# Substitutions in a minibinder against NLPA lipoprotein

The target is NLPA lipoprotein from *Xylophilus ampelinus*.

Target sequence: MGLYSKRHKTLAAVPDGATVTLPSDPVNAARALNILAQVGWVQVKPGTDPLVVSERDVVSNPKRLKLVPLEAAQAPRSLDDADVAAIPRATSPSPTGCA

Starting binder: QKQAEEFFKNIMKGFSEWREFKKSGIKVIDIIFDIAAFFRNYPGTMSKKELKKLINALKKIEKSKEFEKMPNIKKLAKRMIKKLEKKLNQ

Backbone model:
């Protein structure tokens, strides 16, 4: 999973109040929120299990980012309307090896 | 089994790239979540050799300075090491 933007060339260029889309399913949402914490945009409540983090566990959002959950299939399209999107990689093992 | 072996190889490739290039803490998060998914989805297919490699990878990630800012991720890594070590000793 990575952070992507059509509007901004670097993470530092993302303005306060920016719209950030992320997956709505629990597993990918947790991964996305931990990535946002890693880049320093949000702070998650200490002691929270990273595998089950949700938006309610965000205790600091100093850039006042608007976190918009959406279905993972819509994440690439959201780049037209959002400043940043957290997008899952299409690198999970392919089922093409099934007999 | 074939999918499980390929998933394991992809995890270890990601770890090797992180270690060689020191790319980011985002890569660390991906590796840990992938190991958690591997343990959840393929618990019966993990060989002792695979378990040892995953434990070593987690221990190196846990000791990295990228984790000092992320106590929740560090705690998860320690929990996963404990789970993998328990399974290794079965």
């Amino acid at each position: 999973m990575g952070l992507y933007s059509k509007r901004h060339k670097t993470l530092a260029a993302v303005p306060d109040g920016a719209t950030v889309t992320l997956p709505s399913d629990p597993v990918n949402a947790a991964r996305a929120l931990n990535i946002l914490a890693q880049v320093g945009w949000v702070q998650v409540k200490p002691g929270t299990d990273p595998l089950v983090v949700s938006e309610r566990d965000v205790v600091s959002n100093p850039k006042r980012l608007k976190l918009v959950p959406l279905e993972a299939a819509q994440a690439p399209r959201s780049l037209d309307d959002a400043d940043v999107a957290a997008i899952p990689r299409a690198t999970s093992p392919s089922p093409t090896g099934c007999a | 089994q074939k999918q499980a072996e390929e998933f394991f190889k992809n995890i270890m490739k990601g770890f090797s790239e992180w270690r060689e290039f020191k790319k980011s803490g985002i890569k660390v998060i991906d590796i840990i979540f992938d190991i958690a998914a591997f343990f959840r989805n393929y618990p019966g297919t993990m060989s002792k050799k695979e378990l040892k490699k995953l434990i070593n990878a987690l221990k190196k990630i846990e000791k990295s300075k990228e984790f000092e800012k992320m106590p929740n991720i560090k705690k998860l890594a320690k929990r996963m090491i404990k789970k993998l070590e328990k399974k290794l000793n079965q």

All structures and binding changes here are computed predictions, not laboratory measurements.

## Mutant 1

The binder's F33, in helix 2, rests against target A30, R31 and L51. What does F to Y at position 33 do?

Result: Predicted affinity decreases sharply, and no reliable binding pose emerges. The added hydroxyl may be hard to bury against this largely nonpolar patch.

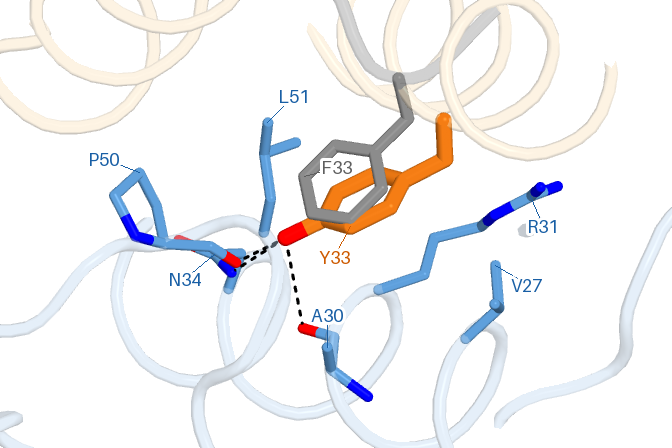
F to Y at position 33 near target A30, R31 and L51, with the old side chain gray, the new orange and target residues blue. The close-ups each come from a single predicted structure, whose polar contacts are dashed; the description keeps to bonds found in a majority of the models.

## Mutant 2

Binder D30 forms salt bridges with target R31 and R89, binder R40 grazes target V27, and binder N72 hydrogen-bonds to the target backbone at K45, G47 and T48. What follows from D to Q at position 30, R to I at 40 and N to S at 72?

Result: The combination is expected to hurt badly. Its placement is uncertain, and no single substitution can be blamed.

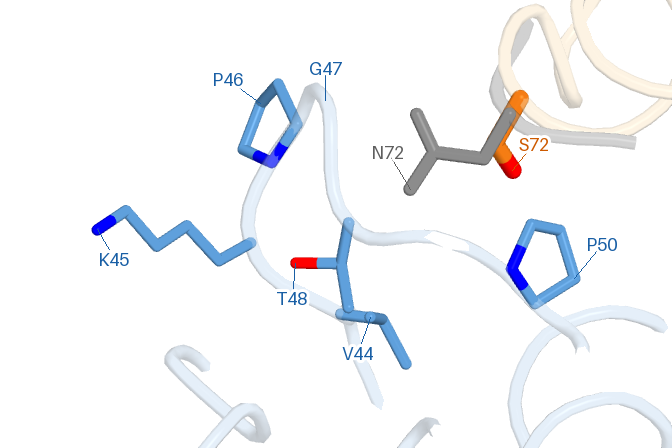
N to S at position 72, overlaid on the earlier pose, near target K45, G47 and T48.

## Mutant 3

Binder F33 and D34 both meet target R31, the aspartate through a salt bridge. How do F to N at position 33 and D to S at 34 fare?

Result: They are expected to reduce affinity greatly. No dependable pose remains, plausibly because ring packing and a charge pair disappear together.

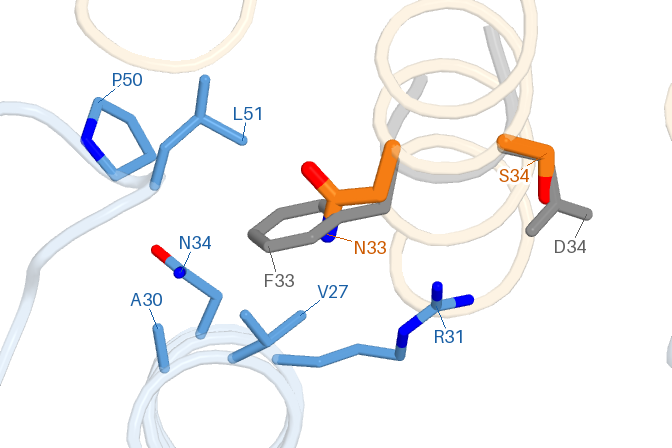
F to N at position 33 and D to S at 34, overlaid on the earlier pose, near target R31 and L51.

## Mutant 4

Binder E66, in helix 4, brushes target Q38. What if E to I at position 66 accompanies F to Y at 33?

Result: This mutant is far inferior by the score and cannot be placed reliably. The tyrosine, damaging alone, could account for that.

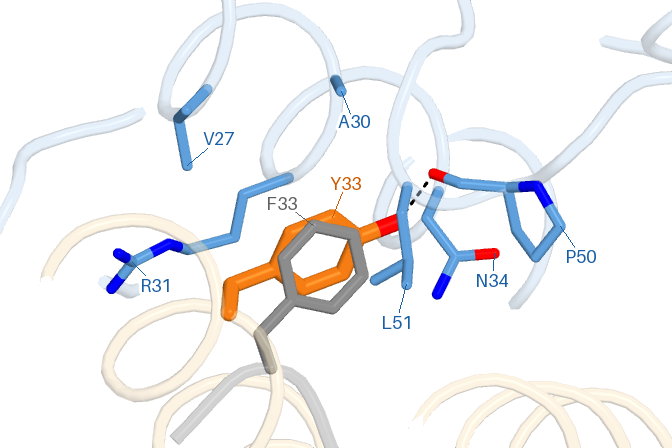
F to Y at position 33 beside target A30, R31 and L51.

## Mutant 5

From helix 5, binder N72 hydrogen-bonds to the backbone of the target loop around G47. What does N to D at position 72 do?

Result: Predicted affinity increases, making this the current lead. The binder shifts: D72 has no stable contact, while F33 gains packing with target N34 and a backbone hydrogen bond to target R31. Some packing elsewhere is lost. Aspartate lacks the amide's hydrogen-bond donor, so releasing the loop may let helix 2 settle better.

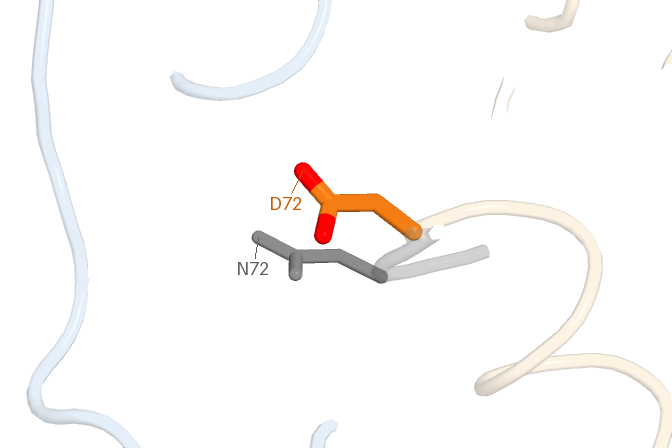
N to D at position 72, with the old binder overlaid on the new pose and no target residue close enough to draw.

## Mutant 6

Binder D30 pairs with target R31 and R89 and hydrogen-bonds to the backbone of target M1. How does D to N at position 30 compare?

Result: Predicted affinity is essentially unchanged, so the current lead stays. N30 keeps the M1 bond, packs against M1 and hydrogen-bonds to R31, perhaps offsetting the lost salt bridges.

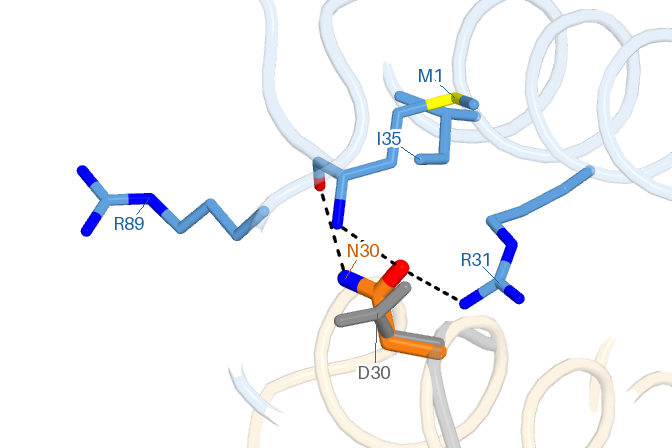
D to N at position 30 near target M1, R31 and R89.

## Mutant 7

Binder F7 lies against target P93, binder A37 skims target V27, R31 and P93, and binder L76 covers target P50 and L51. What comes of F to W at position 7, A to T at 37 and L to A at 76?

Result: Together they are expected to hurt severely, leaving no trustworthy pose. Lost leucine packing or crowding by either larger residue could be responsible.

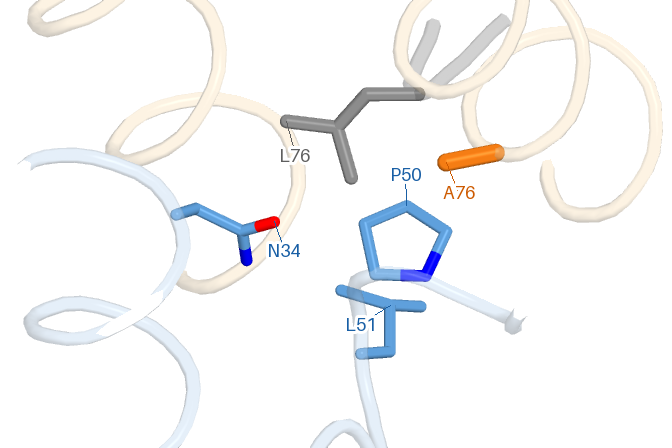
L to A at position 76 near target N34, P50 and L51.

## Mutant 8

Binder K27 sits near the like-charged target R89, and binder A37 lightly contacts target V27, R31 and P93. What about K to Q at position 27 with A to W at 37?

Result: Predicted affinity decreases steeply, with no convincing pose. Tryptophan may not fit, outweighing any relief of repulsion, though neither substitution is tested alone.

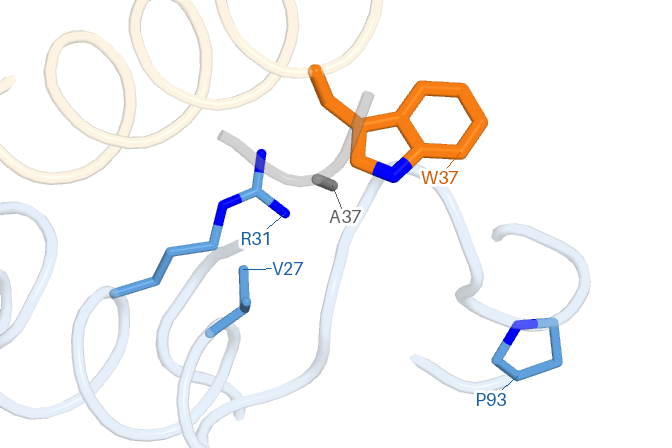
A to W at position 37 near target V27, R31 and P93.

## Mutant 9

Binder G25, in helix 2, only just reaches target Q38. What is the effect of G to T at position 25?

Result: The mutant is about level by the score and is not kept. T25 packs against Q38, but binder R40 loses a salt bridge to target D25, possibly an even trade.

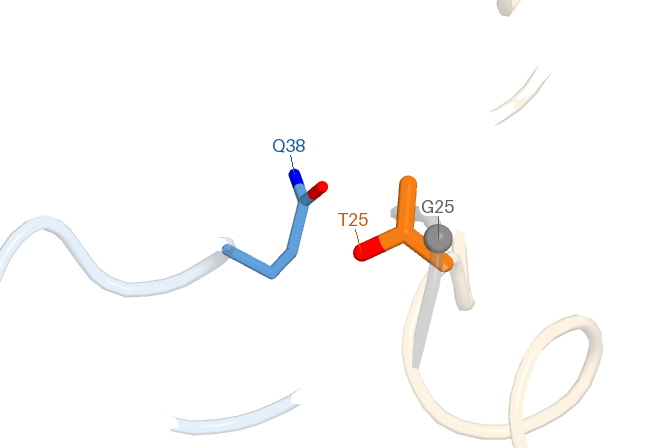
G to T at position 25 beside target Q38.

## Mutant 10

Binder A4, in helix 1, has no lasting target contact, while R79, in helix 5, leans on target D49, P50 and L51. How do A to R at position 4 and R to Q at 79 fare?

Result: The pair is expected to enhance affinity and gives the current lead. Q79 hydrogen-bonds to D49 while still touching P50 and L51, and binder K75 now reaches P50. R4 makes no stable contact, but its contribution cannot be excluded.

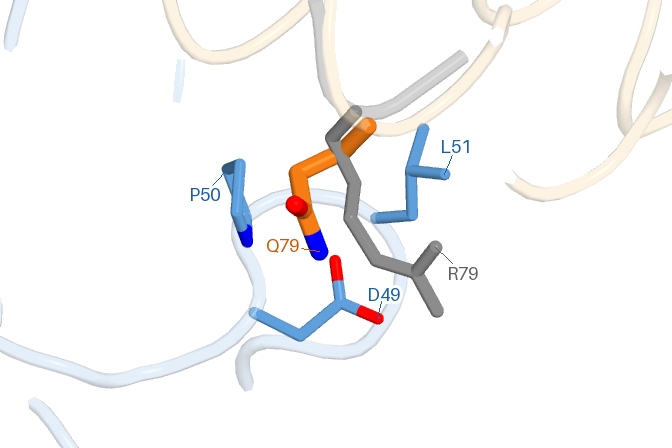
R to Q at position 79 near target D49, P50 and L51.

## Mutant 11

Binder D30 engages target M1, R31 and R89, binder F67 has no regular target partner, and binder Q79 hydrogen-bonds to target D49. What follows from D to N at position 30, F to V at 67 and Q to R at 79?

Result: Superior by the score, this becomes the current lead. N30 hydrogen-bonds to M1 and R31, and R79 forms a salt bridge with D49. Binder F33 gains target P50, and binder A36 regains target L51. Since N30 alone made little difference earlier, V67 may help by repacking the helices without touching the target, but its effect is not isolated.

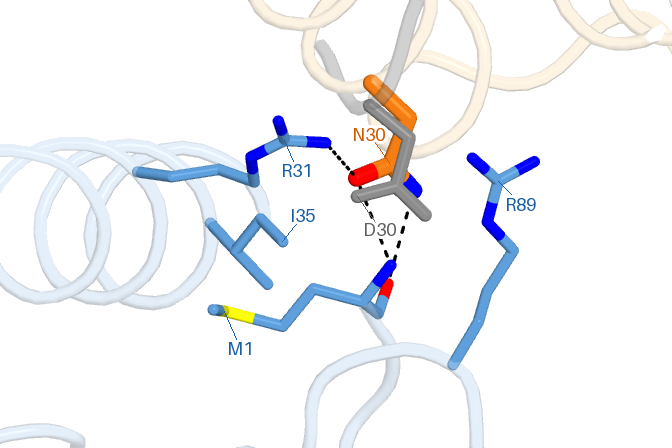
D to N at position 30 beside target M1, R31 and R89.

## Mutant 12

Y42, in a binder loop, makes no consistent target contact. What does Y to W at position 42 do?

Result: Predicted affinity holds steady, and the current lead stands. The larger ring reaches target P95, a contact probably too peripheral to matter.

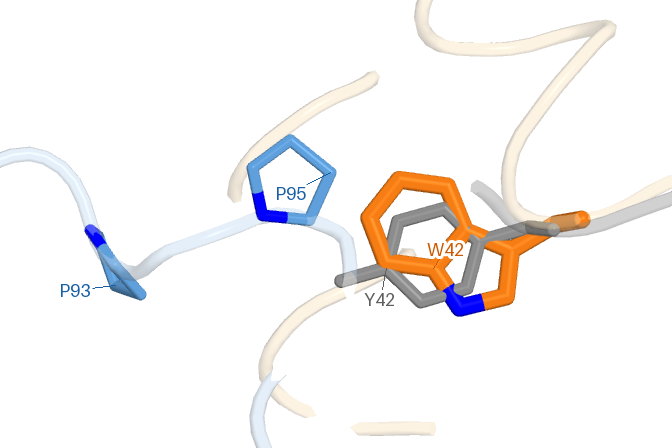
Y to W at position 42 near target P93 and P95.

## Mutant 13

Binder N30 hydrogen-bonds to target M1 and R31, and binder D34 pairs with that same arginine. What about N to E at position 30 with D to S at 34?

Result: They are expected to reduce affinity greatly. E30 forms a salt bridge with R31, but S34 has no steady partner and binder F33 loses target P50. A charge at 30 apparently cannot replace the one at 34, though glutamate's length may also hurt.

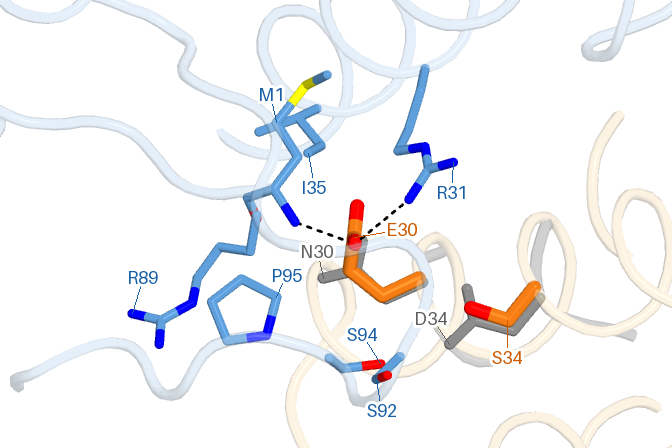
N to E at position 30 and D to S at 34 near target M1, R31 and R89.

## Mutant 14

Binder T45 lies in a loop, without a steady target partner. How does T to L at position 45 compare?

Result: It is expected neither to help nor to hurt, and is dropped. Leucine likewise makes no lasting contact, which probably explains this.

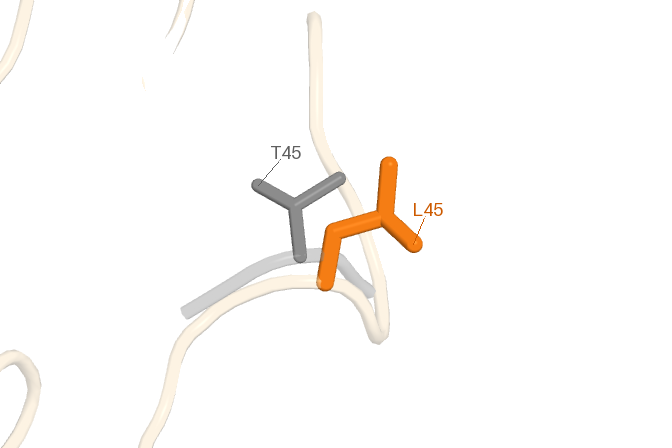
T to L at position 45, with no target residue close enough to draw.

## Mutant 15

Binder F33 now nestles among target A30, R31, N34, P50 and L51, while binder D72 now hydrogen-bonds to the backbone of target G47 and touches P50. What comes of F to W at position 33 and D to W at 72?

Result: Predicted affinity decreases sharply. The pose shifts, and W33 gains a hydrogen bond to the backbone of target V27 but loses N34. W72 keeps only P50, and binder A36 leaves L51. The bulky rings may push the binder out of register.

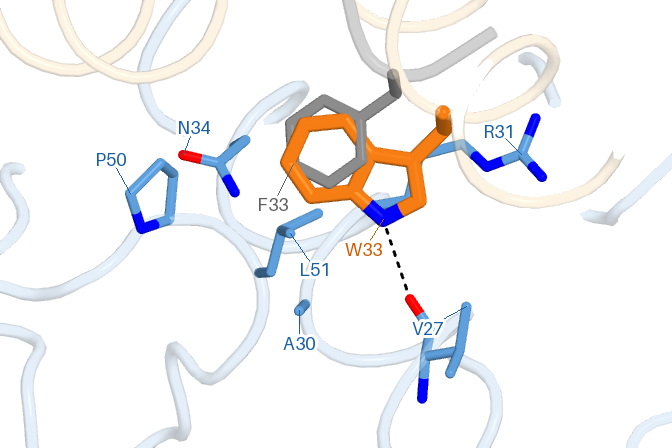
F to W at position 33 near target V27, N34, P50 and L51.

## Mutant 16

Binder I26 contacts target I35 and V39, binder N41 touches target P95, and binder R79 pairs with target D49. How do I to L at position 26, N to Q at 41 and R to M at 79 fare?

Result: The mutant is inferior by the score. In a shifted pose, L26 loses V39, Q41 loses P95, and M79 trades the salt bridge for packing against target D49, P50 and L51. Any of these could contribute.

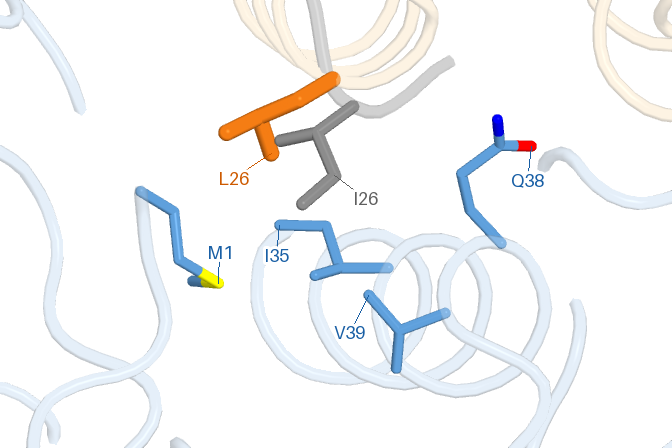
I to L at position 26 near target I35 and V39.

## What the predictions favor

The best design is mutant 11, far superior to the start by the score. It carries A to R at position 4, D to N at 30, F to V at 67 and N to D at 72.

Final binder: QKQREEFFKNIMKGFSEWREFKKSGIKVINIIFDIAAFFRNYPGTMSKKELKKLINALKKIEKSKEVEKMPDIKKLAKRMIKKLEKKLNQ

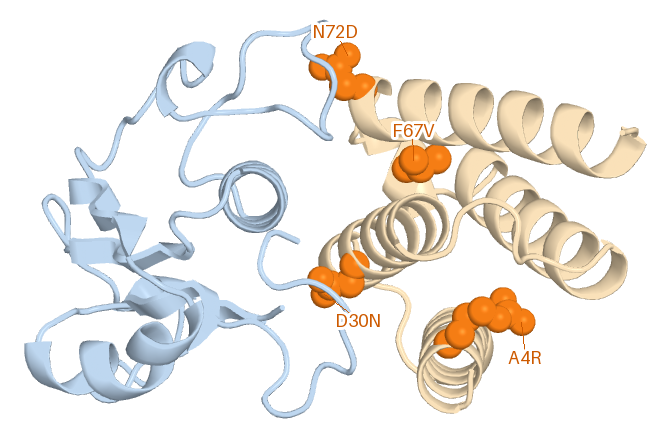
The final complex, with the target pale blue, the binder pale orange and side chains that differ from the start as orange spheres.

The predictions favor an interface carried by binder helices 2 and 5. Nonpolar side chains supply the packing: phenylalanine at 33 against target A30, R31 and L51, isoleucines at 26 and 29 around target I35, and I73 and L76 over target P50.

Around these, the favored polar residues are aspartate at 34 for target R31, asparagine or aspartate at 30 for target M1 and R31, and arginine or glutamine at 79 for target D49. Aspartate is preferred to asparagine at 72.

The predictions argue against tyrosine at binder position 33. On the weaker evidence of combined substitutions, they also discourage other replacements there, removing the charge at 34, enlarging 37 and shrinking 76. Extra peripheral packing at 25 or 42 brings no expected gain.